# Designing a minibinder against a helical face of hemerythrin

This face of hemerythrin, an oxygen-carrying iron protein from sipunculid worms, poses a mixed chemical problem. Small alanines and larger hydrophobic side chains lie among amides and acids, so a binder has to cover nonpolar surface without stranding polar groups.

Target sequence: GFPVPDPFIWDASFKTFYDDLDNQHKQLFQAILTQGNVGGATAGDNAYACLVAHFLFEEAAMQVAKYGGYGAHKAAHEEFLGKVKGGSADAAYCKDWLTQHIKTIDFKYKGKL

Starting binder sequence: QTLGEEDIKKLKEAVKFAESKYKNGELPFPPYSIKQFIKYFEKKIGKDDPELFKKIKKLLLEQ

Modelled complex:
């Protein structure tokens, strides 16, 4: 898989070239870095709150663009959120997930949004 | 597959919740705002589907 940055800071290798999405990704990196653990049962988790807002926006952007990968992409988001809500997603897991998700699944929408 | 009202309402509530975390000092940065999301959709579909854009904007701005 792709290397996880250490320290966990967004860099240009993560560019989707959609400024709004890239800026939101930068915020997710910050939330995960400063919180240390996204695992938590509820909406009270700060990183979780940012993840949900970002995922819903990204999914809406895909729907507006009629992006063919929307269904599979949303399913990946739901699977991750289930692990976070279930308490099985520690900080290391979240960093790896976000790194792989952006560079594999998000990158599929380059030029298609 | 058209963006539905419930999807936009969920987005609005998620953004408001993240904003409350910022205002409480729990989030160290302001989240992406409703205004920024409206600008995104205006740019993407404001000309090509103005009725969908107006609906999205209205839903995002409702209390």
């Amino acid at each position: 898989g792709f290397p996880v940055p250490d320290p966990f800071i967004w860099d240009a290798s993560f560019k989707t070239f959609y400024d709004d999405l890239d800026n939101q990704h930068k915020q997710l990196f910050q939330a995960i870095l400063t919180q240390g653990n996204v695992g938590g049962a509820t909406a009270g988790d700060n990183a979780y709150a940012c993840l949900v807002a970002h995922f819903l926006f990204e999914e809406a952007a895909m729907q507006v663009a009629k992006y063919g990968g929307y269904g599979a992409h949303k399913a990946a988001h739901e699977e991750f959120l289930g692990k976070v809500k279930g308490g099985s997603a520690d900080a290391a897991y979240c960093k790896d997930w976000l790194t792989q998700h952006i560079k594999t699944i998000d990158f599929k929408y380059k030029g298609k949004l | 597959q058209t963006l539905g009202e419930e999807d936009i309402k969920k987005l609005k509530e998620a953004v408001k919740f993240a904003e409350s975390k910022y205002k409480n000092g729990e989030l160290p940065f302001p989240p992406y705002s409703i205004k920024q999301f409206i600008k995104y959709f205006e740019k993407k579909i404001g000309k090509d589907d103005p009725e969908l854009f107006k609906k999205i904007k209205k839903l995002l701005l409702e209390q």

The 63-residue binder meets the target with its first two helices and the loop between them. All structures and outcomes here come from computational prediction and assessment of the interface, not from measurement. Each variant is built on, and compared with, the working design, meaning the best so far. Mutations always refer to the binder.

## Helix 1 and the aromatic contacts

The first variant is p.Asp7Gln/p.Ala18Val. Binder Asp7 only grazes target Gln63, while Ala18 rests on target Ala49. The variant is predicted to bind more tightly and becomes the working design. Gln7 hydrogen-bonds to target Gln63 and Tyr70, Val18 extends its packing to target Cys50, and binder Lys21 gains a hydrogen bond to target Asn46. A longer polar reach and a slightly fuller hydrophobic side chain could both help, and their effects cannot be separated.

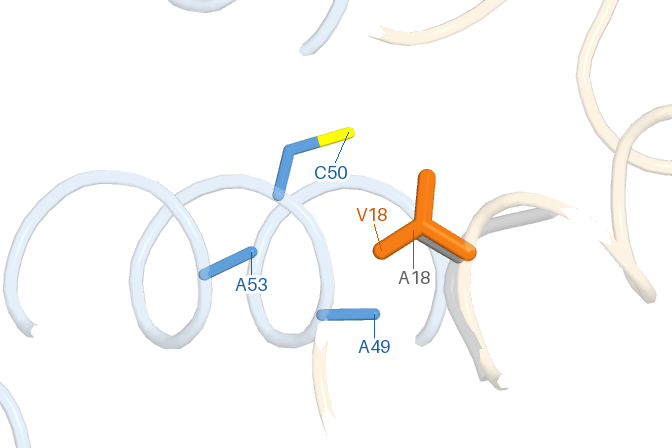
The p.Ala18Val mutation beside target Ala49, Cys50 and Ala53, with the old side chain in gray, the new one in orange and target residues in blue. Throughout, dashed lines are the polar contacts of just the one model drawn; the text follows the consensus of the predictions, so the two can differ.

In p.Tyr32Phe/p.Phe37Thr, the loop tyrosine being replaced hydrogen-bonds to target Asp20, packs against Asp20 and Gln24, and bonds through its backbone to Gln27. Phe37, in helix 2, touches target Phe57. Predicted binding is improved, and both mutations join the working design. Phe32 keeps the backbone bond and the Gln24 contact but leaves Asp20 for target Ala53, His54 and Phe57, while Thr37 still touches Phe57. Removing the hydroxyl and shrinking a neighbor may together let the ring settle on less polar surface.

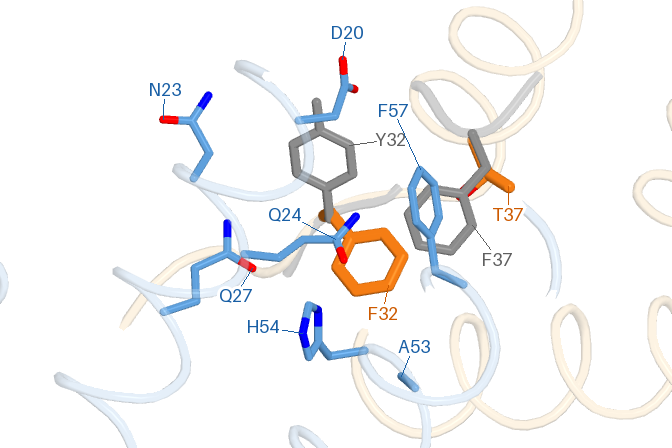
The p.Tyr32Phe/p.Phe37Thr pair with target Asp20, Gln24, Gln27, Ala53, His54 and Phe57.

Next, p.Ala14Tyr/p.Tyr40Phe alters an alanine lying on target Ala53 and a tyrosine lying across target Asp20, Phe57 and Ala61. Predicted binding is essentially unchanged, so the working design stays. Tyr14 adds target Ala49 and Val52, and Phe40 keeps the tyrosine's partners, suggesting that the hydroxyl is dispensable. Lost hydrogen bonds from binder Gln7 and Lys21 may offset the extra packing.

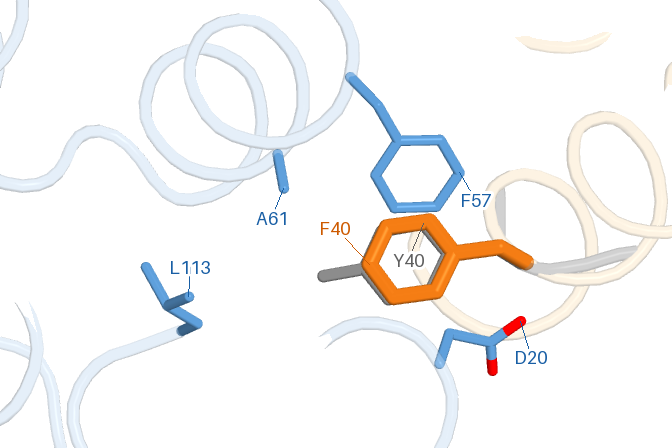
The p.Tyr40Phe mutation near target Asp20, Phe57, Ala61 and Leu113.

## The loop and the adjoining end of helix 1

The variant p.Leu27Ser/p.Phe29Asn makes two loop residues polar. Binder Leu27 covers target Asn46 and Cys50, and Phe29 covers target Gln27, Gln30 and Ala31. This is a poorer predicted binder and is set aside. Neither replacement holds a steady contact, and the backbone bond from binder Glu26 to target Asn46 disappears. Small polar side chains probably cannot supply the packing that seats this loop.

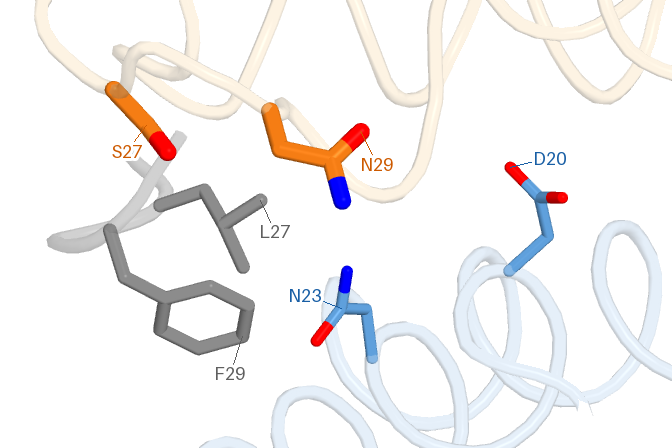
The p.Leu27Ser/p.Phe29Asn pair, with the old binder overlaid on the new pose and target Asp20 and Asn23 drawn.

In helix 1, p.Phe17Tyr/p.Lys21Pro changes a ring on target Ala49 and a lysine that touches Ala49 and hydrogen-bonds to target Asn46. Predicted binding is reduced, and neither mutation is kept. Tyr17 still meets Ala49, but Pro21 has no lasting contact, and binder Glu26 and Leu27 lose their hold on Asn46. Proline lacks a backbone amide hydrogen and may distort the helix leading into the loop.

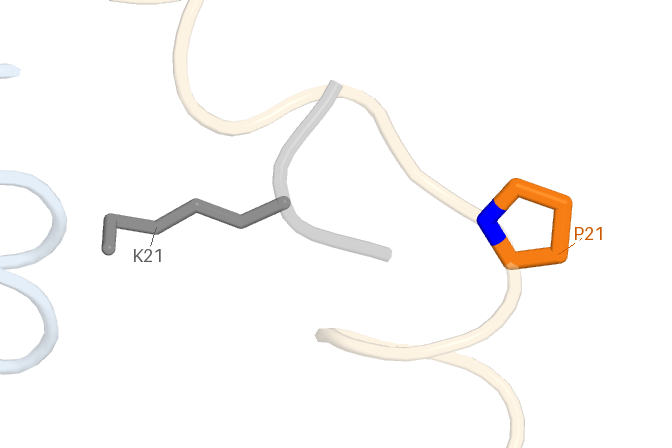
The p.Lys21Pro mutation, with the old binder overlaid on the new pose and no target residue near enough to draw.

## The central patch and its edges

With p.Ala14Arg/p.Phe32Leu, the residues replaced are the alanine on target Ala53 and the ring against target Gln24, Ala53, His54 and Phe57. Predicted binding holds about level, and the variant is not adopted. Arg14 spreads over target Val52, Ala53 and Leu56, while Leu32 retains the ring's partners except His54. An aliphatic side chain seems able to do much of the ring's job.

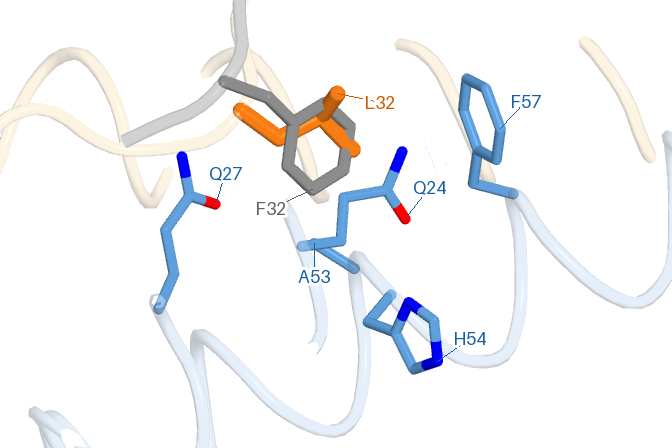
The p.Phe32Leu mutation among target Gln24, Gln27, Ala53, His54 and Phe57.

The pair p.Ile8Asn/p.Lys44Arg changes a helix 1 isoleucine with no steady target contact and a helix 2 lysine that hydrogen-bonds to the backbone of target Leu113. The variant is predicted to bind far more weakly and is dropped. The binder shifts on the target, and neither new residue makes a stable contact. Arginine may fit the lysine's site poorly, or Ile8 may support the binder's own fold; the contacts do not settle which.

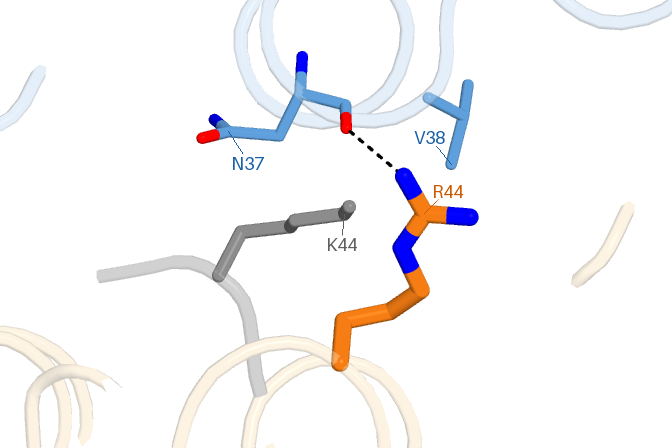
The p.Lys44Arg mutation, with the old binder overlaid on the new pose and target Asn37 and Val38 drawn.

Two other lysines change in p.Lys10Phe/p.Lys43Asp. Binder Lys10 leans on target Leu56, and Lys43 forms a salt bridge with target Asp20. Predicted binding barely moves, and the working design stands. Phe10 only brushes Leu56 and Asp43 loses steady contact, so the salt bridge appears to contribute little, perhaps because water competes for it.

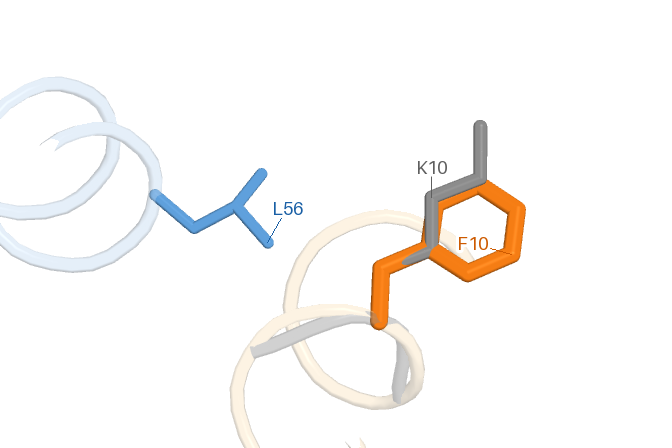
The p.Lys10Phe mutation next to target Leu56.

In p.Thr2Ser/p.Val18His, Thr2 scarcely reaches target Gln63, whereas Val18 sits on target Ala49 and Cys50. The result is a poorer predicted binder, which is discarded. Ser2 has no steady partner, His18 only skims target Gln27 and Cys50, and binder Phe32 loses its backbone bond to Gln27 and its packing on target His54. The likelier cause is the larger, polar histidine fitting badly where valine packs, though it is not tested alone.

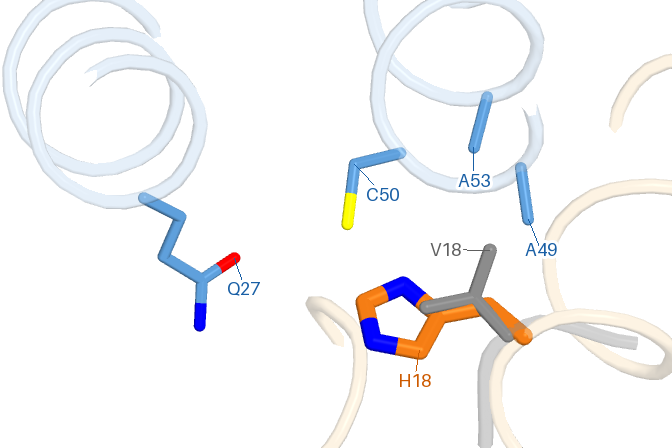
The p.Val18His mutation near target Gln27, Ala49, Cys50 and Ala53.

The variant p.Ala14Trp/p.Ile45Tyr enlarges the residues touching target Ala53 and Val64, respectively. Predicted binding is much the same, so neither is retained. Trp14 spans target Ala49, Val52, Ala53 and Leu56, Tyr45 stays on Val64, and binder Gln7 trades its bond to target Gln63 for bonds to Glu59 and the Leu56 backbone. Position 14 apparently has room for bulk without rewarding it.

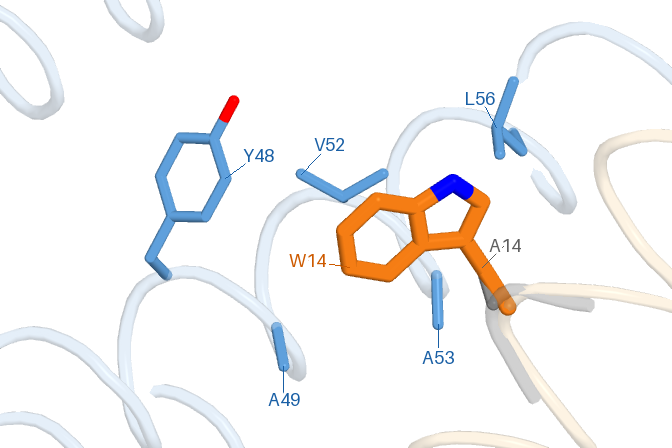
The p.Ala14Trp mutation over target Tyr48, Ala49, Val52, Ala53 and Leu56.

Next comes p.Val15Tyr/p.Thr37Glu, where Val15 is in marginal contact with target Ala53 and Thr37 lies against target Phe57. Predicted binding is reduced, and the working design is kept. Tyr15 packs on Ala53 and hydrogen-bonds to target Gln24, and Glu37 still touches Phe57, but binder Phe32 comes away from target Ala53, His54 and Phe57. The tyrosine may crowd that ring out, and a carboxylate beside Phe57 may also be costly.

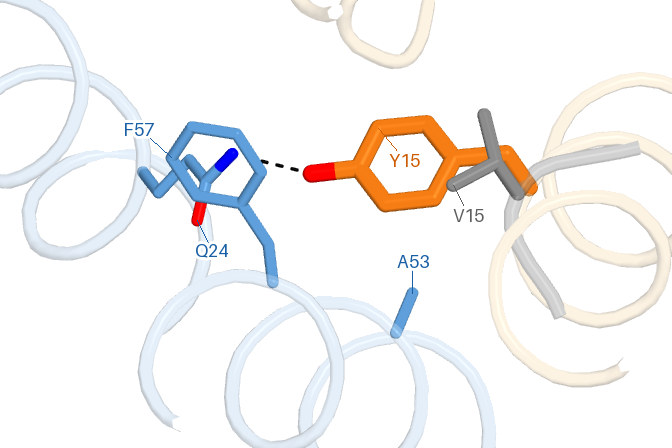
The p.Val15Tyr mutation beside target Gln24, Ala53 and Phe57.

## Helix 2 and the loop's packing surface

The pair p.Tyr40Asp/p.Lys43Met removes both the ring on target Asp20, Phe57 and Ala61 and the salt bridge to Asp20. Predicted binding is effectively unchanged, and the variant goes no further. Met43 makes no steady contact, and Asp40 still touches Phe57 but places its charge close to the like charge of Asp20. Binder Lys44 now forms a salt bridge with Asp20 and packs on Phe57, which may compensate.

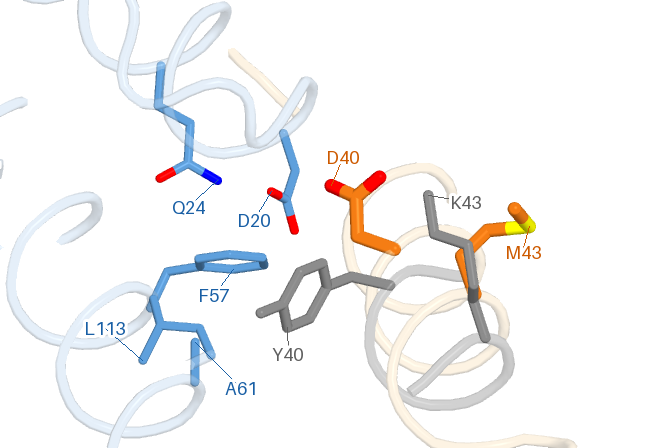
The p.Tyr40Asp/p.Lys43Met pair with target Asp20, Gln24, Phe57, Ala61 and Leu113.

Methionine enters twice in p.Phe17Met/p.Leu27Met, replacing the ring on target Ala49 and the leucine on target Asn46 and Cys50. Predicted binding stays about level, leaving the working design in place. Met17 hardly touches Ala49, while Met27 preserves the leucine's contacts. Position 27 seems to need hydrophobic bulk more than a particular shape.

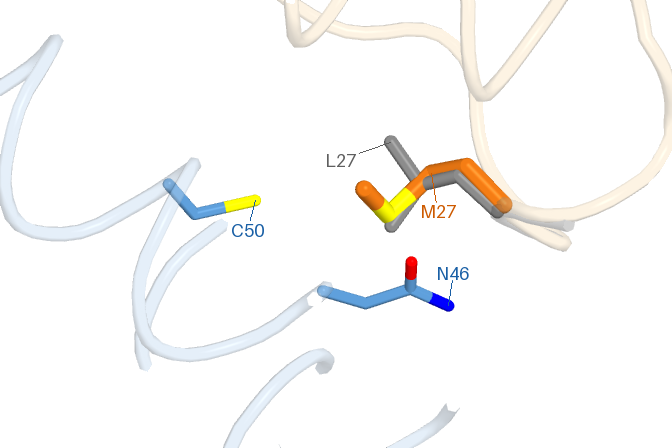
The p.Leu27Met mutation against target Asn46 and Cys50.

In p.Lys21Gln/p.Phe32Leu, the lysine engages target Asn46 and Ala49, and the phenylalanine occupies the patch from target Gln24 to Phe57. There is no real change in predicted binding, and nothing is carried forward. Gln21 keeps the Asn46 hydrogen bond, while Leu32 holds Gln24, Phe57 and the backbone bond to target Gln27. A neutral hydrogen-bonding group appears sufficient at position 21.

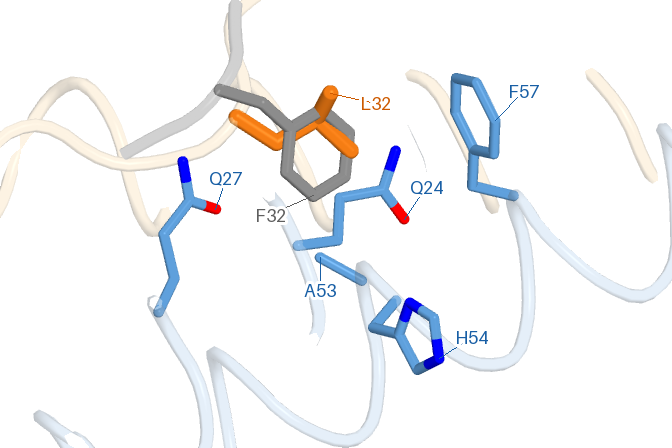
The p.Phe32Leu mutation with target Gln24, Gln27, Ala53, His54 and Phe57.

The variant p.Phe32Tyr/p.Phe41His restores the hydroxyl to that same ring and replaces another lying on target Ala60, Ala61 and Val64. Predicted binding is about unchanged, and the working design remains. Tyr32 regains its hydrogen bond to target Asp20, keeping Phe57 but giving up Ala53 and His54, and His41 makes only glancing contacts. This cautions against crediting the earlier predicted gain to hydroxyl removal alone.

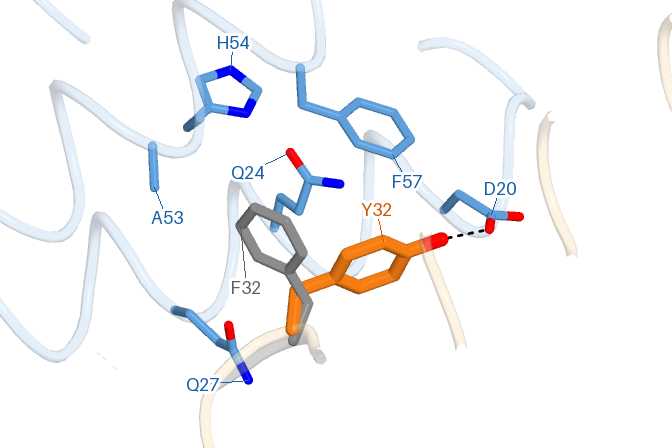
The p.Phe32Tyr mutation among target Asp20, Gln24, Gln27, Ala53, His54 and Phe57.

In p.Tyr40Asp/p.Lys44Tyr, the ring on target Asp20, Phe57 and Ala61 again becomes an acid, now alongside replacement of the lysine bonded to the target Leu113 backbone. This variant is predicted to bind more weakly and is not kept. Tyr44 hydrogen-bonds to Asp20 and packs broadly, reaching target Tyr18, Phe57, Ala61 and Leu113, yet Asp40 again sits near Asp20. Since Asp40 is tolerated with Lys44 present, the missing positive charge plausibly leaves the two acids unbalanced.

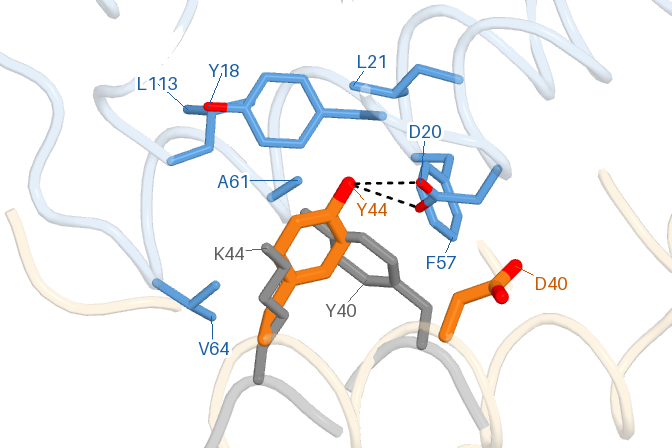
The p.Tyr40Asp/p.Lys44Tyr pair near target Tyr18, Asp20, Phe57, Ala61, Val64 and Leu113.

## The N-terminal region and the surface around target Phe57

The pair p.Leu3Ile/p.Gln7Leu changes a leucine on target Ala60 and Gln63 and the glutamine bonded to target Gln63 and Tyr70. Predicted binding is practically unchanged, so the pair is passed over. Ile3 barely reaches Gln63, while Leu7 packs against target Leu56, Glu59, Ala60 and Gln63. Nonpolar packing can apparently stand in for the hydrogen bonds here.

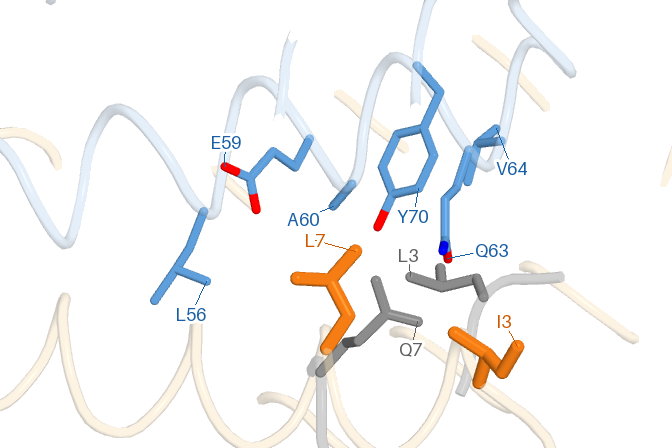
The p.Leu3Ile/p.Gln7Leu pair with target Leu56, Glu59, Ala60, Gln63, Val64 and Tyr70.

With p.Leu11Glu/p.Phe41Leu, the original leucine lies on target Leu56 and Phe57, and the phenylalanine on target Ala60, Ala61 and Val64. This is a much poorer predicted binder and is rejected. No reliable binding pose emerges, so new contacts cannot be assigned. Burying a charge at position 11 is the likelier cause, given that position 41 accepts histidine in another variant, but neither mutation is isolated.

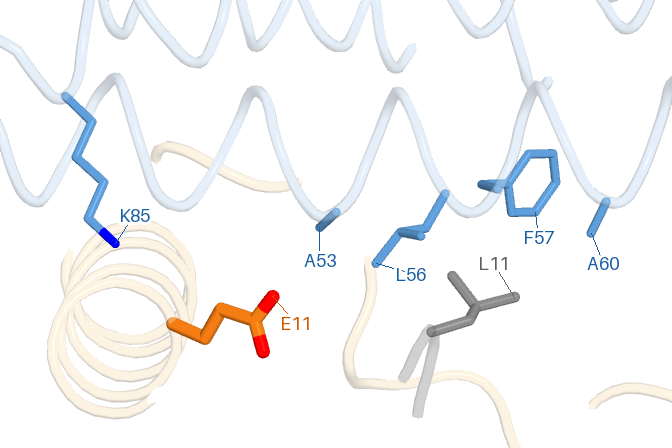
The p.Leu11Glu mutation overlaid on the earlier design's pose, with target Ala53, Leu56, Phe57, Ala60 and Lys85.

In p.Pro28Ala/p.Thr37Ile, the loop proline grazes target Thr34 and the threonine touches target Phe57. Predicted binding is again about the same, and the working design is unaltered. Ala28 has no steady contact, Ile37 stays on Phe57, and the backbone bond to target Gln27 passes from binder Phe32 to Pro30. Position 37 seems not to depend on a hydroxyl.

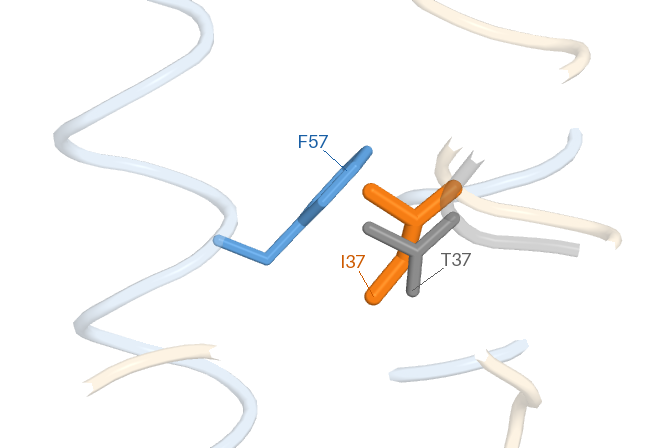
The p.Thr37Ile mutation beside target Phe57.

## What the target wants from a binder

The best design overall carries p.Asp7Gln/p.Ala18Val/p.Tyr32Phe/p.Phe37Thr. It is predicted to bind far more tightly than the starting binder, with a confidently modelled interface.

Final binder sequence: QTLGEEQIKKLKEAVKFVESKYKNGELPFPPFSIKQTIKYFEKKIGKDDPELFKKIKKLLLEQ

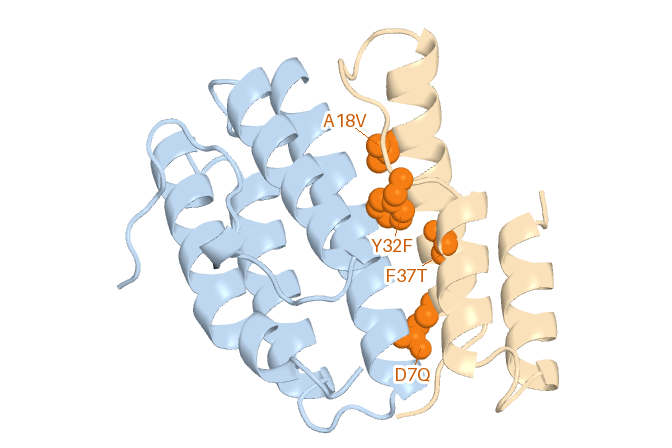
The final complex, with the target in pale blue, the binder in pale orange and the side chains that differ from the start as orange spheres.

With the caveat that every variant pairs mutations, the predictions favor hydrophobic cover along the target's helices. That means binder Leu11 on target Leu56 and Phe57, a compact Val18 on target Ala49 and Cys50, leucine or methionine at binder position 27, and Phe29 over target Gln27, Gln30 and Ala31. Binder position 32 suits phenylalanine, leucine or tyrosine near target Gln24 and Phe57, with threonine or isoleucine at position 37.

At the edges, the predictions favor lysine or glutamine at binder position 21 for target Asn46, glutamine or leucine at position 7, and Lys44 near the target's C-terminus. Binder positions 10, 14, 17, 40, 43 and 45 appear permissive, and extra bulk at 14 brings no predicted gain.

They argue against a charge at binder position 11, small polar residues at 27 and 29, histidine at 18, proline at 21, and an acid at 40 without Lys44 nearby. Tyr15 with Glu37 and Asn8 with Arg44 are also best avoided.